The target is the PpiC domain of the chaperone SurA from Buchnera aphidicola subsp. Acyrthosiphon pisum.

Target sequence: VTEFYMQHCLIKPSVILTNTEAKKKIFNIYENIKKGIYTFDDAVKNLSDDYYSSNKKGDLGWISKESLGFDLNKKFLILDKNEISEPVKSNWGWHIFKILD

Starting antibody Fv, numbered sequentially along each chain: VH: EVQLVESGGGLVQPGGSLRLSCAASGFTISDYAMNWVRQAPGKGLEWVGEIADEDSGGTTHYAESVKGRFTISRDDSKNSLYLQMNSLKTEDTAVYYCARGLGGGDYYDGPSDLMNPWGQGTTVTVSS VL: DIVMTQTPLSLSVTPGQPASISCKSSQSVSNFEKMDLLNWVLQKPGQSPQRLIYEASKRDSGVPDRFSGSGSGTDFTLKISRVEAEDVGVYYCMQSLQGYTFGQGTKLEIK

The predicted pose of the binder on its target:
Amino acid sequence: VTEFYMQHCLIKPSVILTNTEAKKKIFNIYENIKKGIYTFDDAVKNLSDDYYSSNKKGDLGWISKESLGFDLNKKFLILDKNEISEPVKSNWGWHIFKILD
Amino acid sequence: EVQLVESGGGLVQPGGSLRLSCAASGFTISDYAMNWVRQAPGKGLEWVGEIADEDSGGTTHYAESVKGRFTISRDDSKNSLYLQMNSLKTEDTAVYYCARGLGGGDYYDGPSDLMNPWGQGTTVTVSS
Amino acid sequence: DIVMTQTPLSLSVTPGQPASISCKSSQSVSNFEKMDLLNWVLQKPGQSPQRLIYEASKRDSGVPDRFSGSGSGTDFTLKISRVEAEDVGVYYCMQSLQGYTFGQGTKLEIK
């Protein structure tokens, strides 16, 4: 498979939220999803900083393997369909990813 | 002032080993991906490898030409980057540069730090 | 591996005239967040490389506005609107999506 159908929840550091604070926030979101306090879809809708996708279940659409870089490619190889990733940092912030296909 | 200074280059025989250092000042090295790039005499630039920032897990990636022979590491207490080169070949002869990559703050203050700055370079000569 | 191909490999320009350098990648250098991770680096004679352009079109601080980058996906261009003597050196394009890969370099000289 050369493409993934993906969703994400993004916490974006900014002038008012440091990288360390964003990291703490995304890890807290991850733990709350794993504990069942709320769902991934709930987190995306209510907590994601990617406002383009937050009302679309975090949809990123079809993303080529080649567009992901080294670290994400490794992490996605071991992720089951519909399983959420552990928090992952990219150029734009901290993500929790979910692969649907 | 943000600055990178390489050292440790020299003359070594094929099959030998050499360790390069890159001292960083003006920024915290563990906050950034750090890179080694080399330039053989009269040739263009060739990426050697990277070590990711601490928040990304500090993982390393290497060009195929050096994989298994070179190891990148970082010592946060000395704010320094290292390149351990083993099983050296004559084609490893080059000026070696360290260069700062993306960091935890870059995509929030602007994406200005990728391959900026570069050090002055240190020369490695592999010759029998 | 993503191969970066530059044309021309050598360019001789009369001062004050424009210059244009093409860079093509063997596959898209756009990341999943729709940013083109294409950079332009200049190595002046006897100096370390230094970046001029990042994300295809964004100038680094201190880079004169006569330098401009454009393009997307696999096709990129660096333009110098009015070449000056201080612009001599070797220009490299570099992708930063999967590791880093440099083009062969373009040597810019003044006629």

Every structure and binding outcome here comes from prediction, not measurement.

Do heavy Y107N, light Q98L and light G99V together reduce the binder's predicted affinity?

Result: Yes, they reduce it greatly, and the starting design remains the current lead. Light Gln98 hydrogen-bonds to the backbone of target Glu66, which a leucine side chain cannot do. Heavy Tyr107 and light Gly99 only graze target Trp92 and Phe70, respectively. The variant cannot be placed reliably on the target, so the cause stays open.

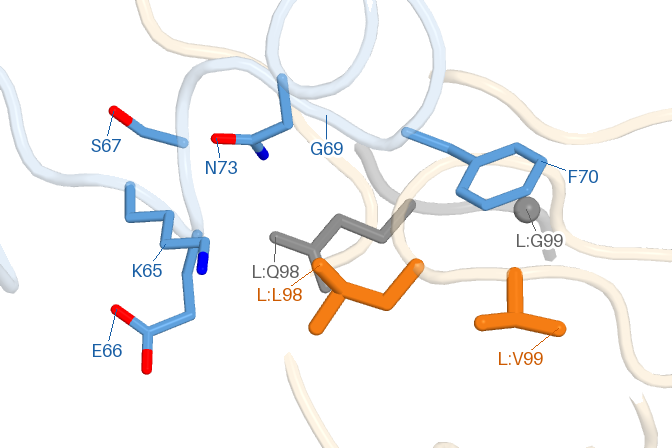
Light Q98L and G99V, with old side chains gray, new ones orange, and target residues, including Glu66 and Phe70, blue. Each close-up shows one of several predicted models, with close polar atoms joined by dashes; the text counts only contacts that most of the models share.

What would you expect from light F32L, E33N and M35I?

Result: Expect far weaker binding; none is kept. Light Phe32 sits in a largely hydrophobic pocket that includes target Leu60, Ile63, Leu68, Leu72 and Phe97, while light Glu33 and Met35 rest against target Trp92. Reshaping all three may unseat this loop, but no dependable complex emerges to show which replacement matters.

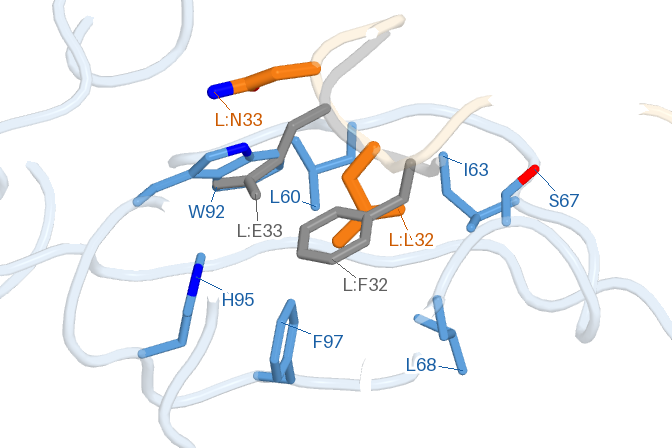
Light F32L and E33N near target Leu60, Ile63, Trp92 and Phe97.

With heavy T59K, does the binder become less sticky toward the target?

Result: Yes, it is predicted to be less sticky, and the threonine stays. Heavy Thr59 hydrogen-bonds to target Asp71. Lysine might seem a natural partner for that acid, yet the variant has no convincing bound position. Its long side chain may fit poorly here.

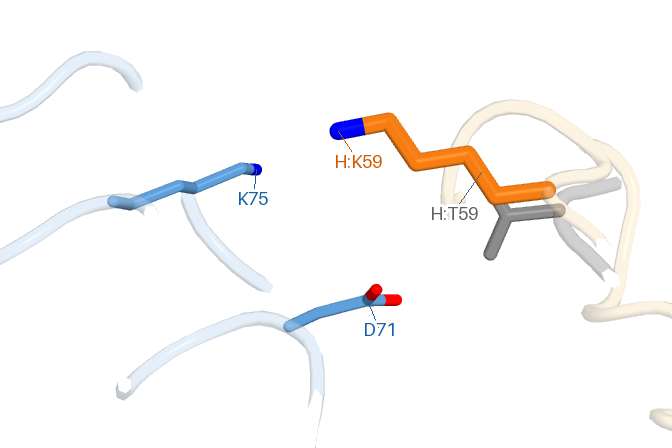
Heavy T59K beside target Asp71 and Lys75.

Is the combination of heavy G104P, light M35Q and light Q98D neutral for binding?

Result: Yes, it is about neutral in the prediction, and the current lead stands. Light Gln35 trades contact with target Trp92 for a hydrogen bond to target Asn91. Light Asp98 bonds to the target backbone at Phe70 instead of Glu66, and heavy Pro104 makes no lasting contact. New hydrogen bonds from heavy Tyr107 and Tyr108 may offset contacts lost by heavy Thr59 and Leu102.

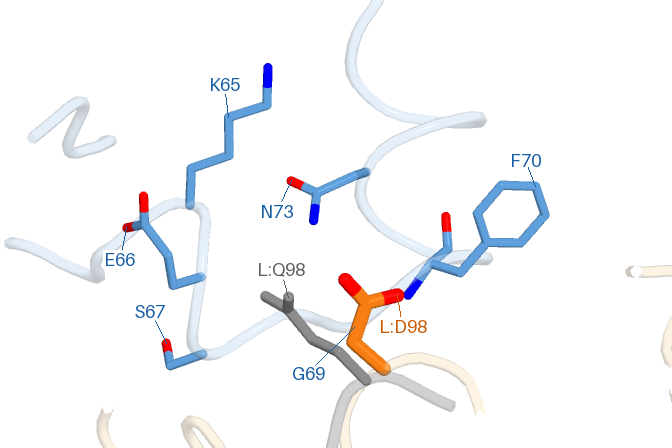
Light Q98D near target Glu66, Gly69 and Phe70.

Consider heavy D55L, heavy Y107K and light E33I. Do they raise, lower or preserve binding?

Result: They sharply lower predicted binding and are dropped. Heavy Asp55 forms a salt bridge with target Lys23 and a hydrogen bond with target Asn19, and a leucine side chain can supply neither. That loss is a plausible cause, but the other replacements also alter charge, both near target Trp92, and there is no trustworthy structure to inspect.

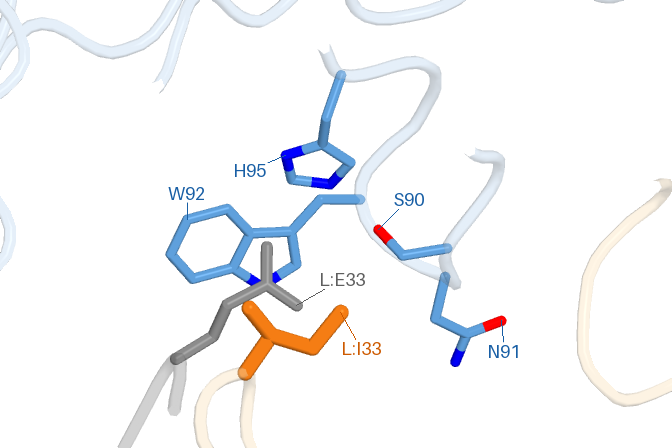
Light E33I beside target Asn91, Trp92 and His95.

Do heavy L102Y, light F32W and light E33S reduce affinity?

Result: No, they leave predicted affinity about as it is, and the current lead is retained. Light Trp32 occupies the same pocket as phenylalanine and keeps the backbone hydrogen bond to target Ser67. Heavy Tyr102 still meets target Asn91, and light Ser33 still meets target Trp92. The pocket appears to accept a larger ring, without evident benefit.

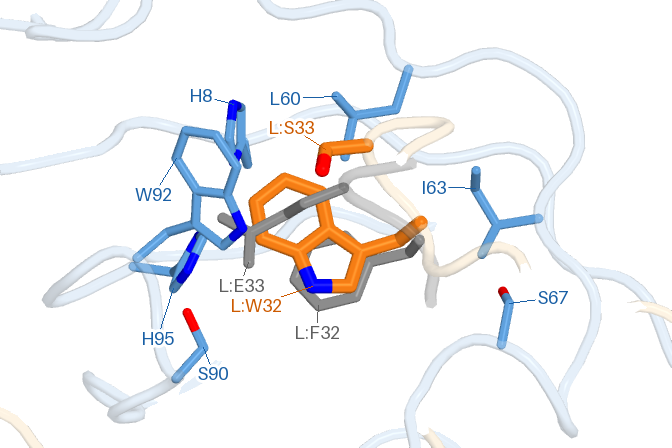
Light F32W and E33S among target His8, Leu60, Ile63 and Trp92.

What would you expect if heavy S56N were applied?

Result: Expect stronger binding, probably; this variant becomes the current lead. Heavy Ser56 only brushes target Asp71 and Lys89, and the longer asparagine also reaches target Lys75 and Val88. The gain belongs to this replacement, although such faint contacts do not explain it.

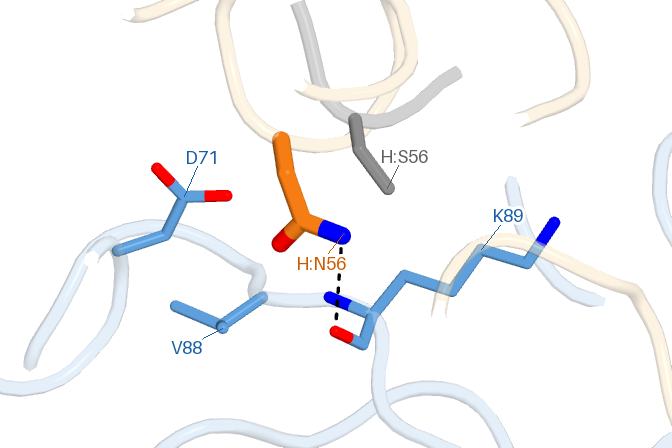
Heavy S56N near target Asp71, Val88 and Lys89.

With light N31L, K34R and Q98N, does the binder become less sticky?

Result: No, it is modelled as about equally sticky, and the variant is set aside. Light Leu31 leans on target Leu68, and light Asn98 keeps glutamine's contacts with target Gly69 and Phe70. Light Arg34, unlike the unengaged lysine, hydrogen-bonds to the target backbone at Asp59 and Leu60. However, the binder shifts, and heavy Thr59 and light Glu33 lose hydrogen bonds, perhaps cancelling the gains.

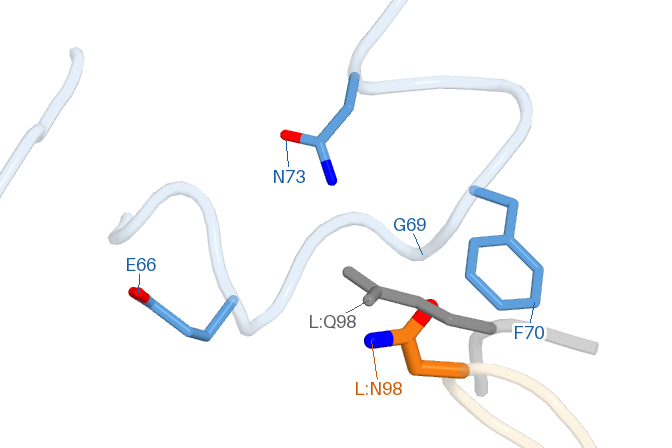
Light Q98N beside target Gly69 and Phe70.

Are light N31L, F32L and K34R together a neutral change?

Result: No, they are predicted to be beneficial, and all three enter the current lead. Light Leu32 keeps the backbone bond to target Ser67 and the contacts with target Leu72 and Phe97, while exchanging target Ile63, Leu68 and His95 for Leu60 and Trp92. Light Arg34 lies against those last two and bonds to the backbone of target Leu60. Light Leu31 firms up a faint contact with target Asn91.

Comparison with the previous variant suggests that leucine suits the pocket alongside these neighbors, though the two variants also differ at light position 98. Heavy Thr59 again loses its hydrogen bond, so the earlier T59K penalty probably reflects the lysine itself.

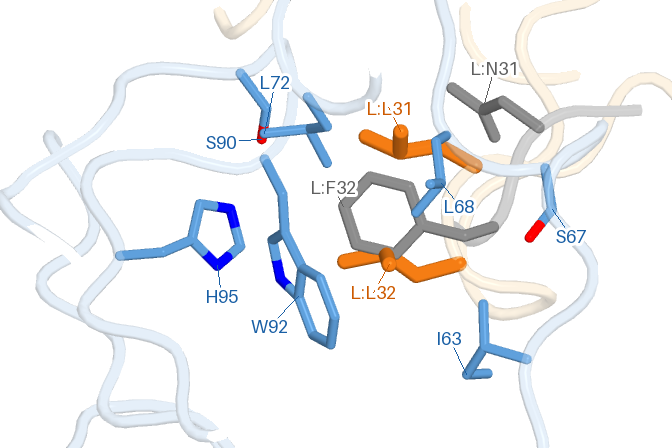
Light F32L and N31L among target Ser67, Leu68, Leu72 and Trp92.

Consider heavy G103S, light E33W and light S96R. Do they raise, lower or preserve binding?

Result: They greatly lower computed binding, so the current lead holds. The backbone of heavy Gly103 bonds to target Lys89, light Glu33 touches target Ile63 and bonds to the backbone of target Ser64, and light Ser96 skims target Asn91. Every replacement adds bulk, so crowding is possible, but the variant's placement is too uncertain to tell.

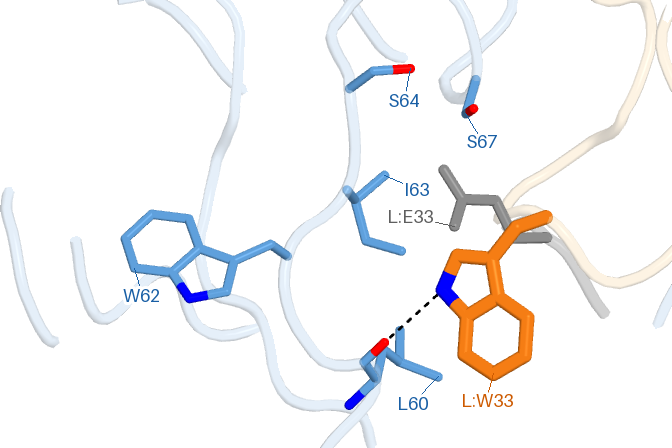
Light E33W near target Trp62, Ile63 and Ser64.

Do heavy D106P, light Q98N and light Y100S reduce affinity?

Result: No, they raise predicted affinity slightly and are carried forward. Light Asn98 stays against target Phe70 and bonds to its backbone, whereas the longer glutamine bonds to that of target Glu66. Heavy Pro106 gives up aspartate's hydrogen bond to target Thr20 but may stiffen its loop. Light position 100 has no persistent target contact either way. No single replacement can be credited.

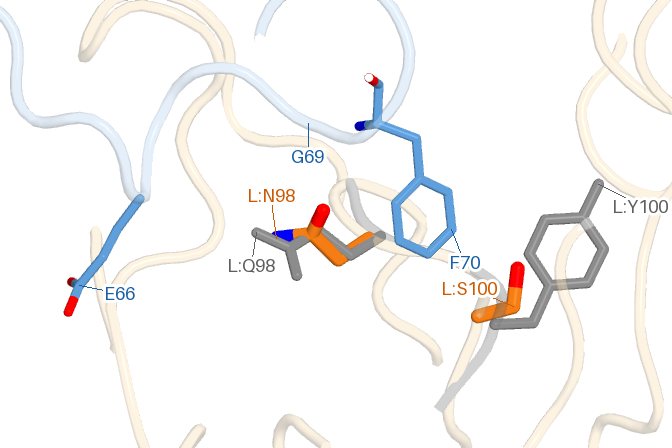
Light Q98N and Y100S with target Glu66, Gly69 and Phe70.

What would you expect from heavy N56H?

Result: Expect roughly unchanged binding; asparagine stays. Heavy His56 keeps the contact with target Asp71 and adds packing and a hydrogen bond to the backbone at target Lys89. Meanwhile, heavy Leu102 loses its packing against target Lys89 and Asn91, and heavy Gly105 its bond to target Thr20, so the changes may balance.

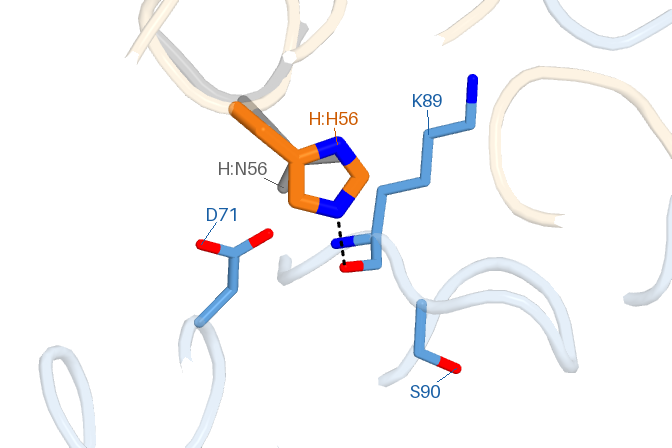
Heavy N56H beside target Asp71, Lys89 and Ser90.

With heavy D31Y, heavy L114S and light M35V, does the binder become less sticky?

Result: No, it is predicted to be slightly stickier, and this becomes the current lead. Compact light Val35 keeps methionine's contact with target Trp92 but releases target Asn91, as does heavy Ser114. Heavy Asp113 now hydrogen-bonds to that asparagine, perhaps using the freed space. Heavy Tyr31 just reaches target Lys89, and the backbone of heavy Gly104 gains a bond to target Asn19.

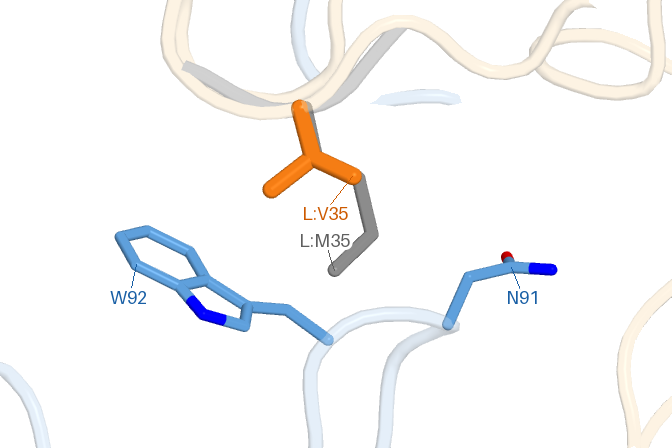
Light M35V next to target Asn91 and Trp92.

Is the combination of heavy N56E, heavy D113S and light L31Q neutral?

Result: No, it is detrimental to predicted binding and is not kept. Heavy Glu56 gains a salt bridge to target Lys75 but brings negative charge close to target Asp71. Heavy Ser113 loses the bond to target Asn91. Light Gln31 adds hydrogen bonds to target Leu68 and Asn91, yet its neighbor, light Leu32, loses contact with target Leu60 and Trp92. Any of these costs could outweigh the new bonds.

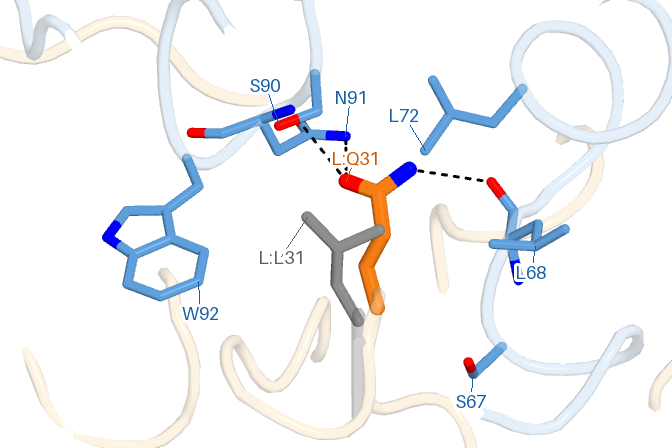
Light L31Q among target Leu68, Leu72, Asn91 and Trp92.

Consider heavy S114L. Does it raise, lower or preserve binding?

Result: It roughly preserves predicted binding, and serine is retained. Neither side chain holds a contact with the target here, although contacts elsewhere rearrange. Since restoring leucine changes little, the earlier slight gain probably owes more to heavy D31Y, light M35V or both.

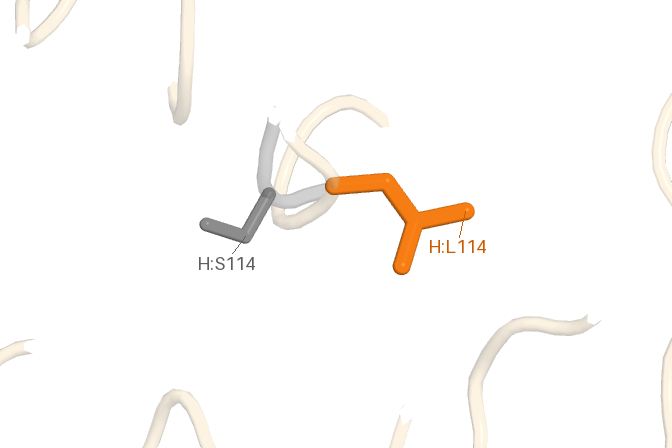
Heavy S114L, with no target residue close enough to draw.

The best design overall carries heavy D31Y, S56N, D106P and L114S with light N31L, F32L, K34R, M35V, Q98N and Y100S. It is predicted to bind far better than the start, with a confidently modelled interface.

Final sequence: VH: EVQLVESGGGLVQPGGSLRLSCAASGFTISYYAMNWVRQAPGKGLEWVGEIADEDNGGTTHYAESVKGRFTISRDDSKNSLYLQMNSLKTEDTAVYYCARGLGGGPYYDGPSDSMNPWGQGTTVTVSS VL: DIVMTQTPLSLSVTPGQPASISCKSSQSVSLLERVDLLNWVLQKPGQSPQRLIYEASKRDSGVPDRFSGSGSGTDFTLKISRVEAEDVGVYYCMQSLNGSTFGQGTKLEIK

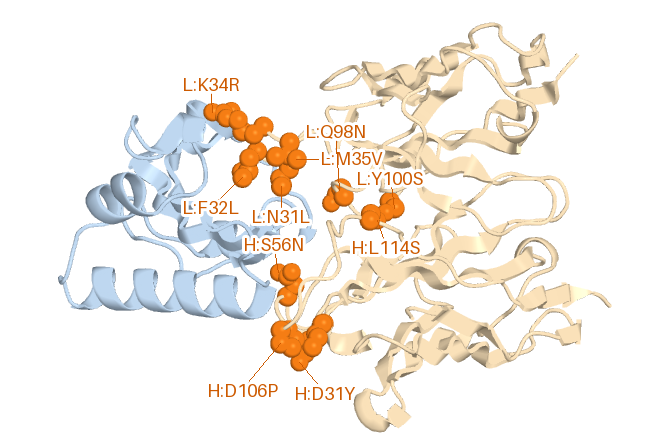
The final complex, with the target pale blue, the binder pale orange and side chains that differ from the start as orange spheres.

The predictions favor a hydrophobic side chain at light position 32, facing target Leu60, Leu72, Trp92 and Phe97, with its backbone bonded to target Ser67. Leucine serves well alongside light Leu31 and Arg34, the arginine reaching the target backbone. Light Val35 covers target Trp92, and a polar residue such as light Asn98 suits the backbone around target Phe70.

On the heavy chain, the favored design pairs acidic Asp53 and Asp55 with target Lys89 and Lys23, places uncharged Asn56 beside target Asp71, and uses the backbone of Gly104 and Gly105 to bond to target Asn19 and Thr20. Heavy Leu102 and Asp113 give target Asn91 both packing and a hydrogen bond.

The predictions disfavor lysine at heavy position 59. Evidence from combined replacements, which is less certain, also argues against removing the acid at heavy 55, adding one at heavy 56, or putting bulky hydrophobic residues at light 33 or 98.